# Design review: a minibinder for a Nocardioides acyl-CoA thioesterase

The starting design was a 71-residue minibinder that laid a helix and a strand against an acyl-CoA thioesterase from Nocardioides sp. Nothing here was made or assayed, so all structures and binding effects are predictions.

Target: MNDPDPTGRVRPGSARPASYSRVSLAEIARLPQANVHGTLHGGEILKMADSAAGVASRRHCGMTTVTRAIEGASFEVPVEVGSLVYATASVVSTGRTSIRVSVLIENEPLSTPTPGERTRVAEVVFVMVAIGEDGRPVPVPGLAEEPDQPVGESAPTS

Starting design: SNGLGDPVLFPKWGAELADLLQANLDFPFSFKLDSNEEVISAEIKHGERRLAVTRRSADAFFERVREWLAQ

Predicted complex (target, then binder):
């Protein structure tokens, strides 16, 4: 194997499914950011998404992570100030030291006739990199398939 | 995020790109970047006009979009 870990640092342990680290953050869109139409700037949406990706990637690997890149983003509809905004981050793939996290942004207008209904606003994919105490990239656990067991994980306790 | 308790938006110009596109273009729009902040692809529209852009530095992409909007 020509890609060893010469430092003997913690090797990636058992792979983890996306559900292990999935996180959803919610905030009220209260701060107009110089937008005359009363909608959030895309930059504020990206900031929320980046925070969610940071949490999910840290949960996945148990190590500090940093954002290496935005792999892609799609913006479907604007978000009005006063909406409840959700950012749901899920790991979608892993490399040796990298974790790709997809963040789905949804809004729930507080004045909607159907409370609790969410509209898809945007999706952003981040490439996160795990770093050790010396600031260098370190290996991460792989991504496992979701368990196919019923809810409650009836397999021997894992 | 730097994962150290402080949210750090990176790449910084990615957030500025999203703000620029949202301020000037119709929804929906999308873009993909590589790890060096080059625009791998972007799909944007303004009215009935559509533009697909590939493989440009950030600065070249901004110039292309502004030229396109001015047409």
């Amino acid at each position: 194997m020509n890609d060893p870990d010469p430092t003997g640092r913690v090797r990636p342990g058992s792979a983890r499914p996306a559900s292990y680290s999935r996180v959803s953050l919610a905030e009220i869109a209260r701060l107009p950011q110089a937008n005359v139409h009363g909608t959030l700037h895309g930059g504020e949406i990206l900031k929320m998404a980046d925070s969610a990706a940071g949490v999910a990637s840290r949960r996945h690997c148990g190590m500090t992570t940093v954002t290496r890149a935005i792999e892609g983003a799609s913006f479907e509809v604007p978000v009005e100030v006063g909406s409840l905004v959700y950012a749901t981050a899920s790991v979608v793939s892993t490399g040796r030291t990298s974790i790709r996290v997809s963040v789905l942004i949804e809004n729930e207008p507080l004045s909607t006739p159907t409370p609790g209904e969410r509209t898809r606003v945007a999706e952003v994919v981040f490439v996160m990199v795990a770093i050790g105490e010396d600031g260098r990239p370190v290996p991460v656990p792989g991504l496992a398939e979701e368990p196919d067991q019923p809810v409650g994980e009836s397999a021997p306790t894992s | 995020s730097n994962g150290l308790g402080d949210p750090v938006l990176f790449p910084k110009w990615g957030a500025e790109l999203a703000d620029l596109l949202q301020a000037n273009l119709d929804f929906p729009f999308s873009f993909k970047l590589d790890s060096n902040e080059e625009v791998i692809s972007a799909e944007i529209k303004h009215g009935e006009r559509r533009l697909a852009v590939t493989r440009r530095s950030a600065d070249a992409f901004f110039e292309r979009v502004r030229e396109w909007l001015a047409q």

The binder's first strand paired with the target strand around Ala73 and Phe75, while the preceding loop covered the target's Phe75 through Pro78. Its first helix met the target's Leu40 to Gly43 stretch, Leu46 and Thr67. Each round mutated the baseline, meaning the best design so far. Mutations always refer to the binder.

## Round 1: Q22V/K32N

The binder's Gln22 hydrogen-bonded to the backbone of target Leu40 and Gly42, and its Lys32 lay against Glu71 and Gly72. Replacing both was predicted to weaken binding. No reliable pose emerged. Valine cannot form glutamine's side-chain hydrogen bonds, and asparagine removes a positive charge beside a glutamate, so either could have contributed.

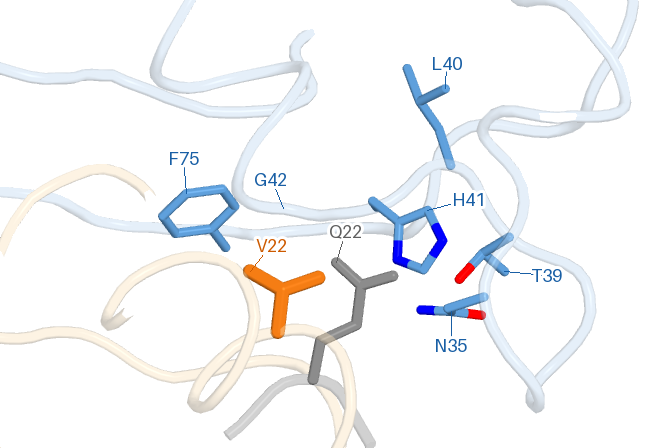
Q22V near target Leu40, His41 and Gly42, with the old side chain gray, the new one orange and target residues blue. In every panel, a dashed line is a polar contact in that particular model; only those that persist from model to model count as bonds in the text.

## Round 2: F27Q/F29V

Phe27 in the binder's loop covered target Phe75 through Pro78, while Phe29 both packed against Phe75 and paired with its backbone. The predicted effect was strongly negative, and the binder could not be placed with confidence. Losing both aromatic rings probably stripped too much hydrophobic cover from this patch.

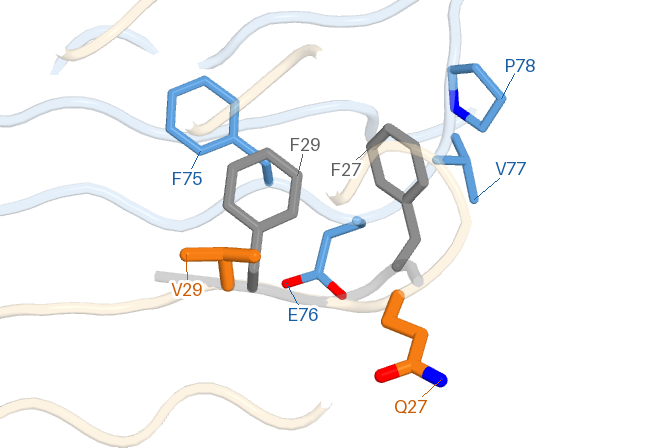
F27Q/F29V beside target Phe75, Glu76, Val77 and Pro78.

## Round 3: L9M/F31N

The binder's Leu9 had no consistent target contact. Its Phe31 rested on target Ala73 and Phe75 and shared a backbone hydrogen bond with Ala73. The modelled interaction got much weaker, with no dependable pose. A small polar amide on this nonpolar surface was the likelier cause, although the methionine was not tested separately.

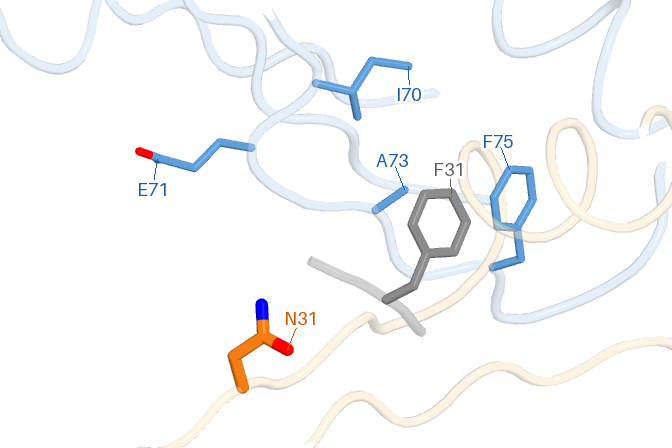
F31N laid onto the earlier design's pose, near target Ile70, Ala73 and Phe75.

## Round 4: S30I/K32H

On the binder's strand, Ser30 touched target Ser74, and Lys32 touched Glu71 and Gly72. This variant was expected to be a much weaker binder. Its position was uncertain, but isoleucine may have suited the polar Ser74 poorly, and histidine lacks lysine's reach and dependable charge.

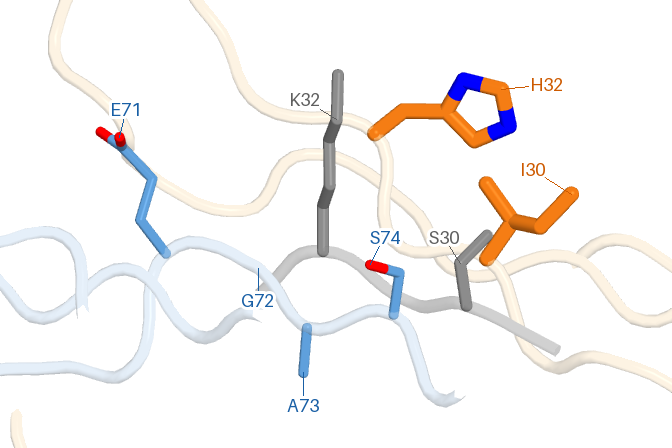
S30I/K32H laid onto the earlier design's pose, along target Glu71 to Ser74.

## Round 5: Q22I/F31Y

These mutations replaced the binder's Gln22, bonded to the backbone of target Leu40 and Gly42, and Phe31, seated on Ala73 and Phe75. Together they were expected to hurt binding, and no trustworthy pose resulted. As in round 1, a nonpolar residue at 22 gave up hydrogen bonding, a plausible cost that could not be separated from the tyrosine's effect.

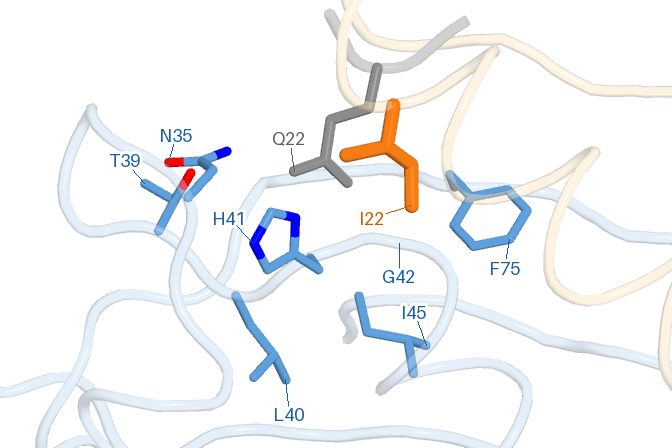
Q22I near target Leu40, Gly42, Ile45 and Phe75.

## Round 6: P11R/A15V

In the binder's helix, Pro11 made no lasting target contact, and Ala15 only grazed target Gly43 and Leu46. The pair was predicted to strengthen binding greatly and became the baseline.

Arg11 formed a salt bridge with target Asp50, hydrogen-bonded to Ser51 and the Lys47 backbone, and lay against Lys47. Val15 packed against Gly43 and Lys47. The pose shifted, bringing binder Pro7 onto Val66 and Phe31 onto Ile70, while Lys32 left Gly72. Longer side chains probably engaged the target helix better, and removing proline may have steadied the binder's own helix.

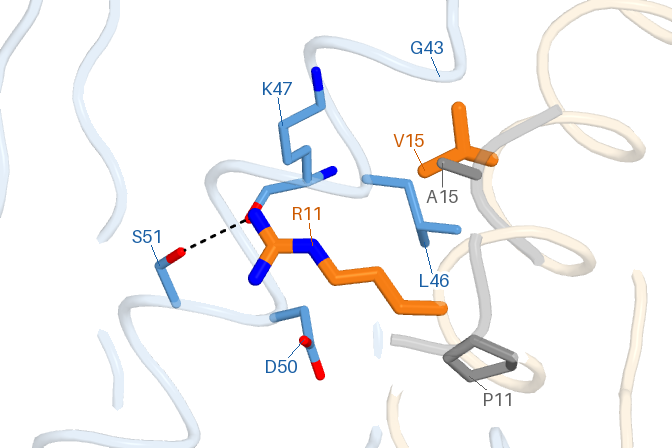
P11R/A15V with the old binder laid onto the new pose, near target Gly43, Lys47, Asp50 and Ser51.

## Round 7: P7T/K32Y

The binder's Pro7 now sat on target Val66, and its Lys32 on Glu71. With both changed, the modelled interaction became far weaker and the pose unreliable. Every lysine replacement at 32 had accompanied a setback, suggesting that positive charge near Glu71 mattered, though each came with another mutation.

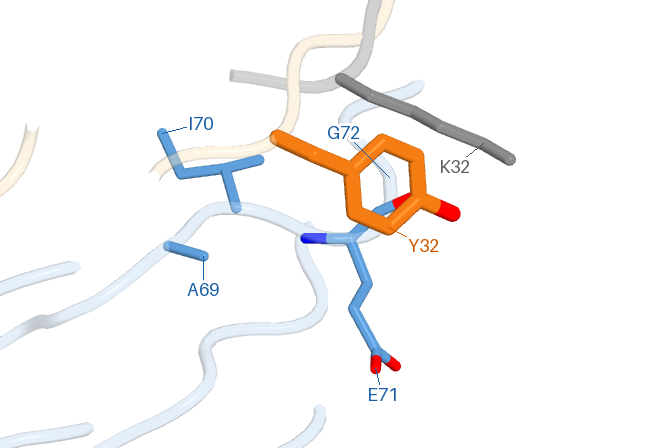
K32Y laid onto the earlier design's pose, near target Ile70, Glu71 and Gly72.

## Round 8: F10L/L33W

The binder's Phe10 spanned target Thr67 through Ile70. Its Leu33 packed against Ile70 and paired with that residue's backbone. The predicted effect was sharply negative. Trp33 kept the leucine's contacts, but Leu10 reached only Thr67 and Arg68. Reduced coverage of the target strand may explain the loss, although tryptophan's bulk could also have mattered.

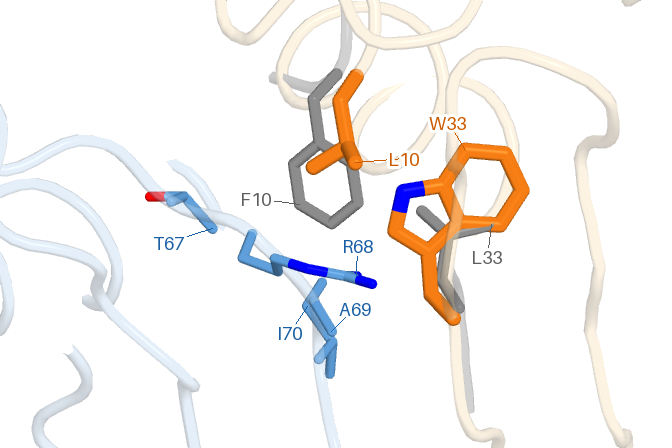
F10L/L33W beside target Thr67, Arg68, Ala69 and Ile70.

## Round 9: F27L/F31N

Binder Phe27 lay across target Phe75 to Pro78, and Phe31 contacted Ile70, Ala73 and Phe75. Exchanging them was predicted to weaken binding severely. As in round 3, asparagine at 31 came with no credible pose, consistent with that site needing a substantial hydrophobic surface.

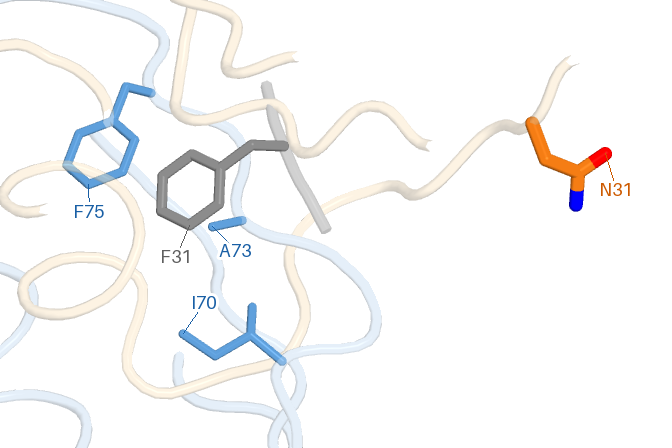
F31N laid onto the earlier design's pose, beside target Ile70, Ala73 and Phe75.

## Round 10: G14A/F29W

The binder's Gly14 brushed target Leu46, while Phe29 held Phe75 through packing and backbone pairing. This combination was expected to help binding and was carried forward as the baseline.

Ala14 lightly touched Leu46 and Ile70, and Trp29 kept the Phe75 interactions. Binder Phe31 lost its packing on Phe75, and Leu33 its packing on Ile70. The contacts alone did not explain the gain. Alanine may have stabilized the helix, or the larger ring may have covered Phe75 better.

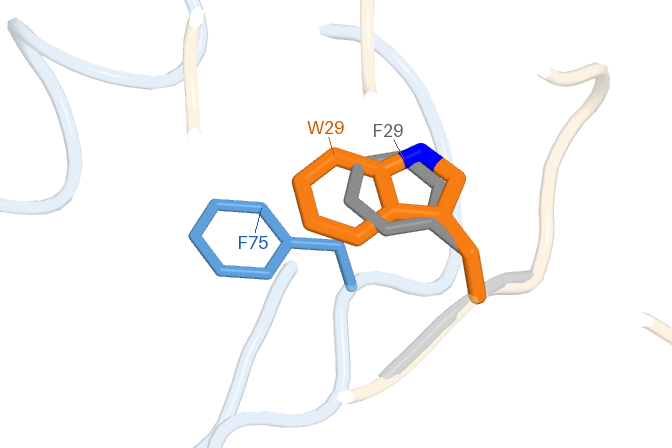
F29W against target Phe75.

## Round 11: F27V/F31L

Binder Phe27 still covered target Phe75 to Pro78, and Phe31 rested on Ile70 and Ala73. The result was expected to be a weaker binder. Both replacements retained their partners, but binder Gln22 lost its hydrogen bond to Gly42, and Ser30 left Ser74. The smaller side chains perhaps filled the same sites less snugly.

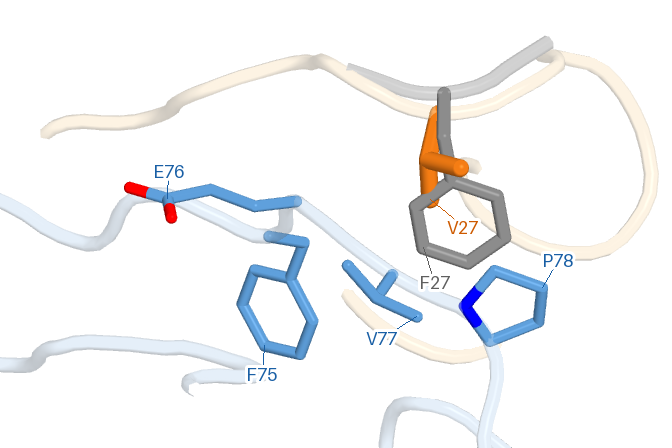
F27V beside target Phe75, Glu76, Val77 and Pro78.

## Round 12: V15F/D34E

The binder's Val15 packed against target Gly43 and Lys47, and its Asp34 against Ala69. Predicted binding was essentially unchanged, so the baseline stayed. Phe15 additionally reached Leu46 and Asp50, whereas Glu34 only skimmed Arg68 and Ala69. Position 15 apparently had room for a ring, though any benefit may have been offset at 34.

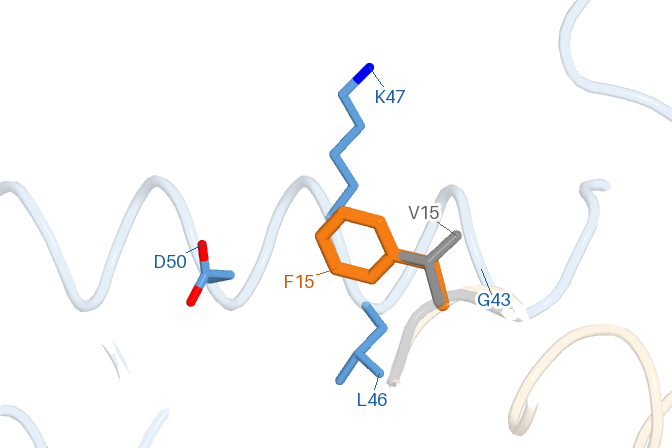
V15F near target Gly43, Leu46, Lys47 and Asp50.

## Round 13: P28R/F31I

Pro28 in the binder's loop touched target Glu76, while Phe31 packed on Ile70 and Ala73 and paired with the Ala73 backbone. The mutations were expected to hurt binding badly.

The pose moved: Ile31 paired with Ile70 instead, Arg28 only grazed Ala73 and Ser74, and binder Phe27 lost Phe75, Glu76 and Val77. New contacts from binder Leu4 to Val129 and Pro137, and from Trp29 to Leu46, did not compensate. The strand seemed to have slipped out of register, perhaps because proline had shaped the loop or phenylalanine had anchored the pairing.

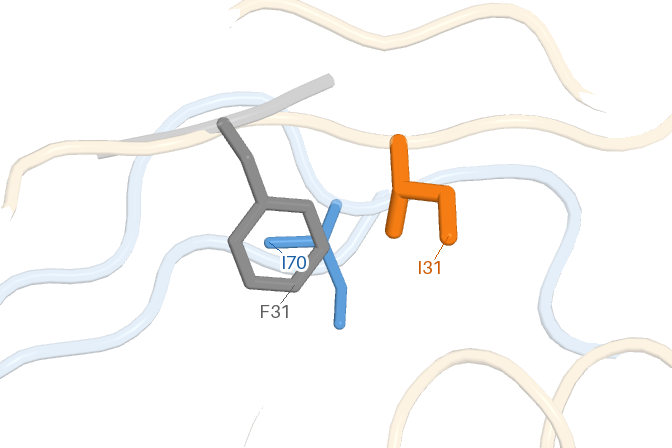
F31I near target Ile70, with the old binder laid onto the new pose.

## Round 14: F27L/F31Y

Again the mutations fell on binder Phe27, over target Phe75 to Pro78, and Phe31, over Ile70 and Ala73. The predicted effect was about neutral, and the baseline was retained.

Both new residues kept those contacts. Binder Ser35 gained a backbone hydrogen bond to Arg68, while Gln22 lost its bond to Gly42. This tolerance pointed toward Asn31 in round 9 and Ile22 in round 5 as the liabilities, although those rounds used earlier baselines.

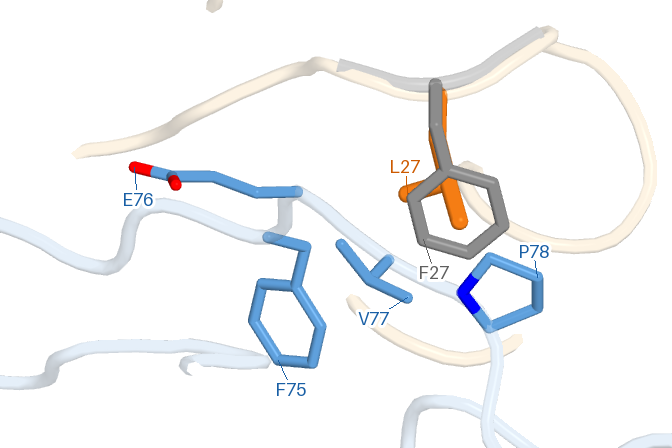
F27L beside target Phe75, Glu76, Val77 and Pro78.

## Round 15: V15N/W29L

The binder's Val15 met target Gly43 and Lys47, and its Trp29 packed and paired with Phe75. The modelled interaction got weaker. Both replacements kept their partners, and binder Asp19, Phe31 and Ser35 even gained contacts with Gly42, Phe75 and Arg68, respectively. Contacts therefore did not account for the decline, which might reflect polarity at 15 or the missing ring at 29.

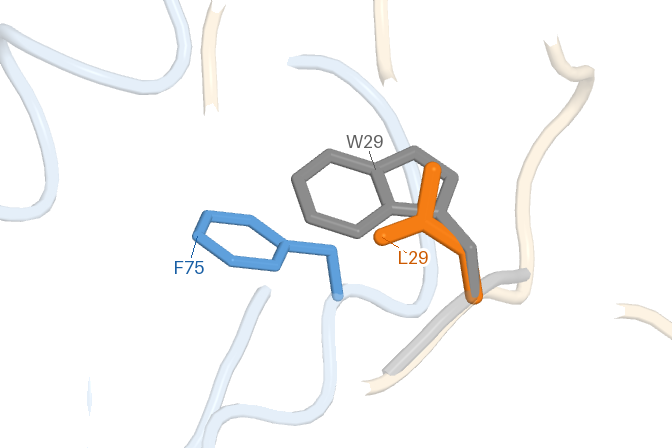
W29L against target Phe75.

## Round 16: R11M/S35G

In this baseline, binder Arg11 formed a salt bridge with target Asp50, and Ser35 had only a glancing contact with Arg68. The changes were predicted to leave binding about the same and were not kept. Met11 packed against Leu46, Asp50 and Thr67, Gly35 still brushed Arg68, and binder Leu4 gained Val129 and Pro137. Added packing may have substituted for the salt bridge, suggesting that length at 11 mattered more than charge.

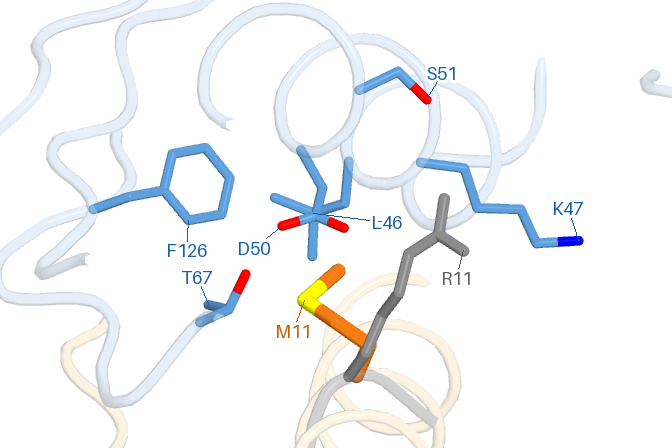
R11M near target Leu46, Asp50 and Thr67.

## What this target wants from a binder

The best design came from round 10 and carried P11R/G14A/A15V/F29W. It had a confidently modelled interface and was expected to be a much stronger binder than the start.

Final design: SNGLGDPVLFRKWAVELADLLQANLDFPWSFKLDSNEEVISAEIKHGERRLAVTRRSADAFFERVREWLAQ

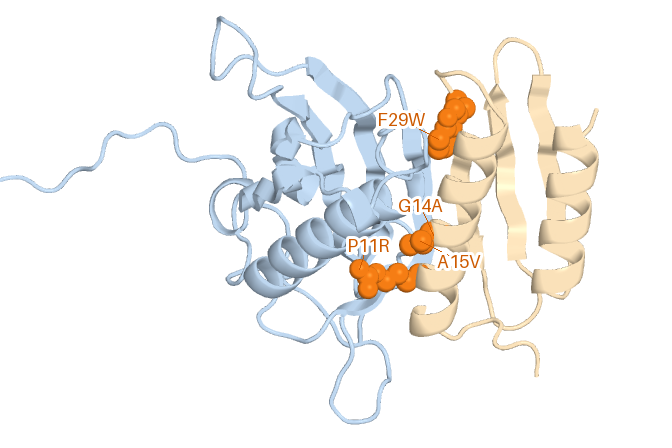
The whole final complex, with the target pale blue, the binder pale orange and side chains differing from the start as orange spheres.

The predictions favored a binder strand paired with the backbone of target Ile70, Ala73 and Phe75, with aromatic side chains at binder positions 29 and 31. Position 27 suited a sizable hydrophobe, phenylalanine or leucine, over the target's Phe75 to Pro78.

On the binder's helix, they favored Phe10 across target Thr67 to Ile70, a long arginine or methionine at 11 beside Asp50, alanine at 14, and a hydrophobe at 15 against Gly43 and Lys47. Gln22 supplied hydrogen bonds to the target backbone at Leu40 and Gly42.

Because mutations came in pairs, these preferences remain inferences. The predictions argued against small polar residues at 15 or 31, nonpolar residues at 22, shrinking the rings at 10 or 29, and replacing Pro28 or Lys32.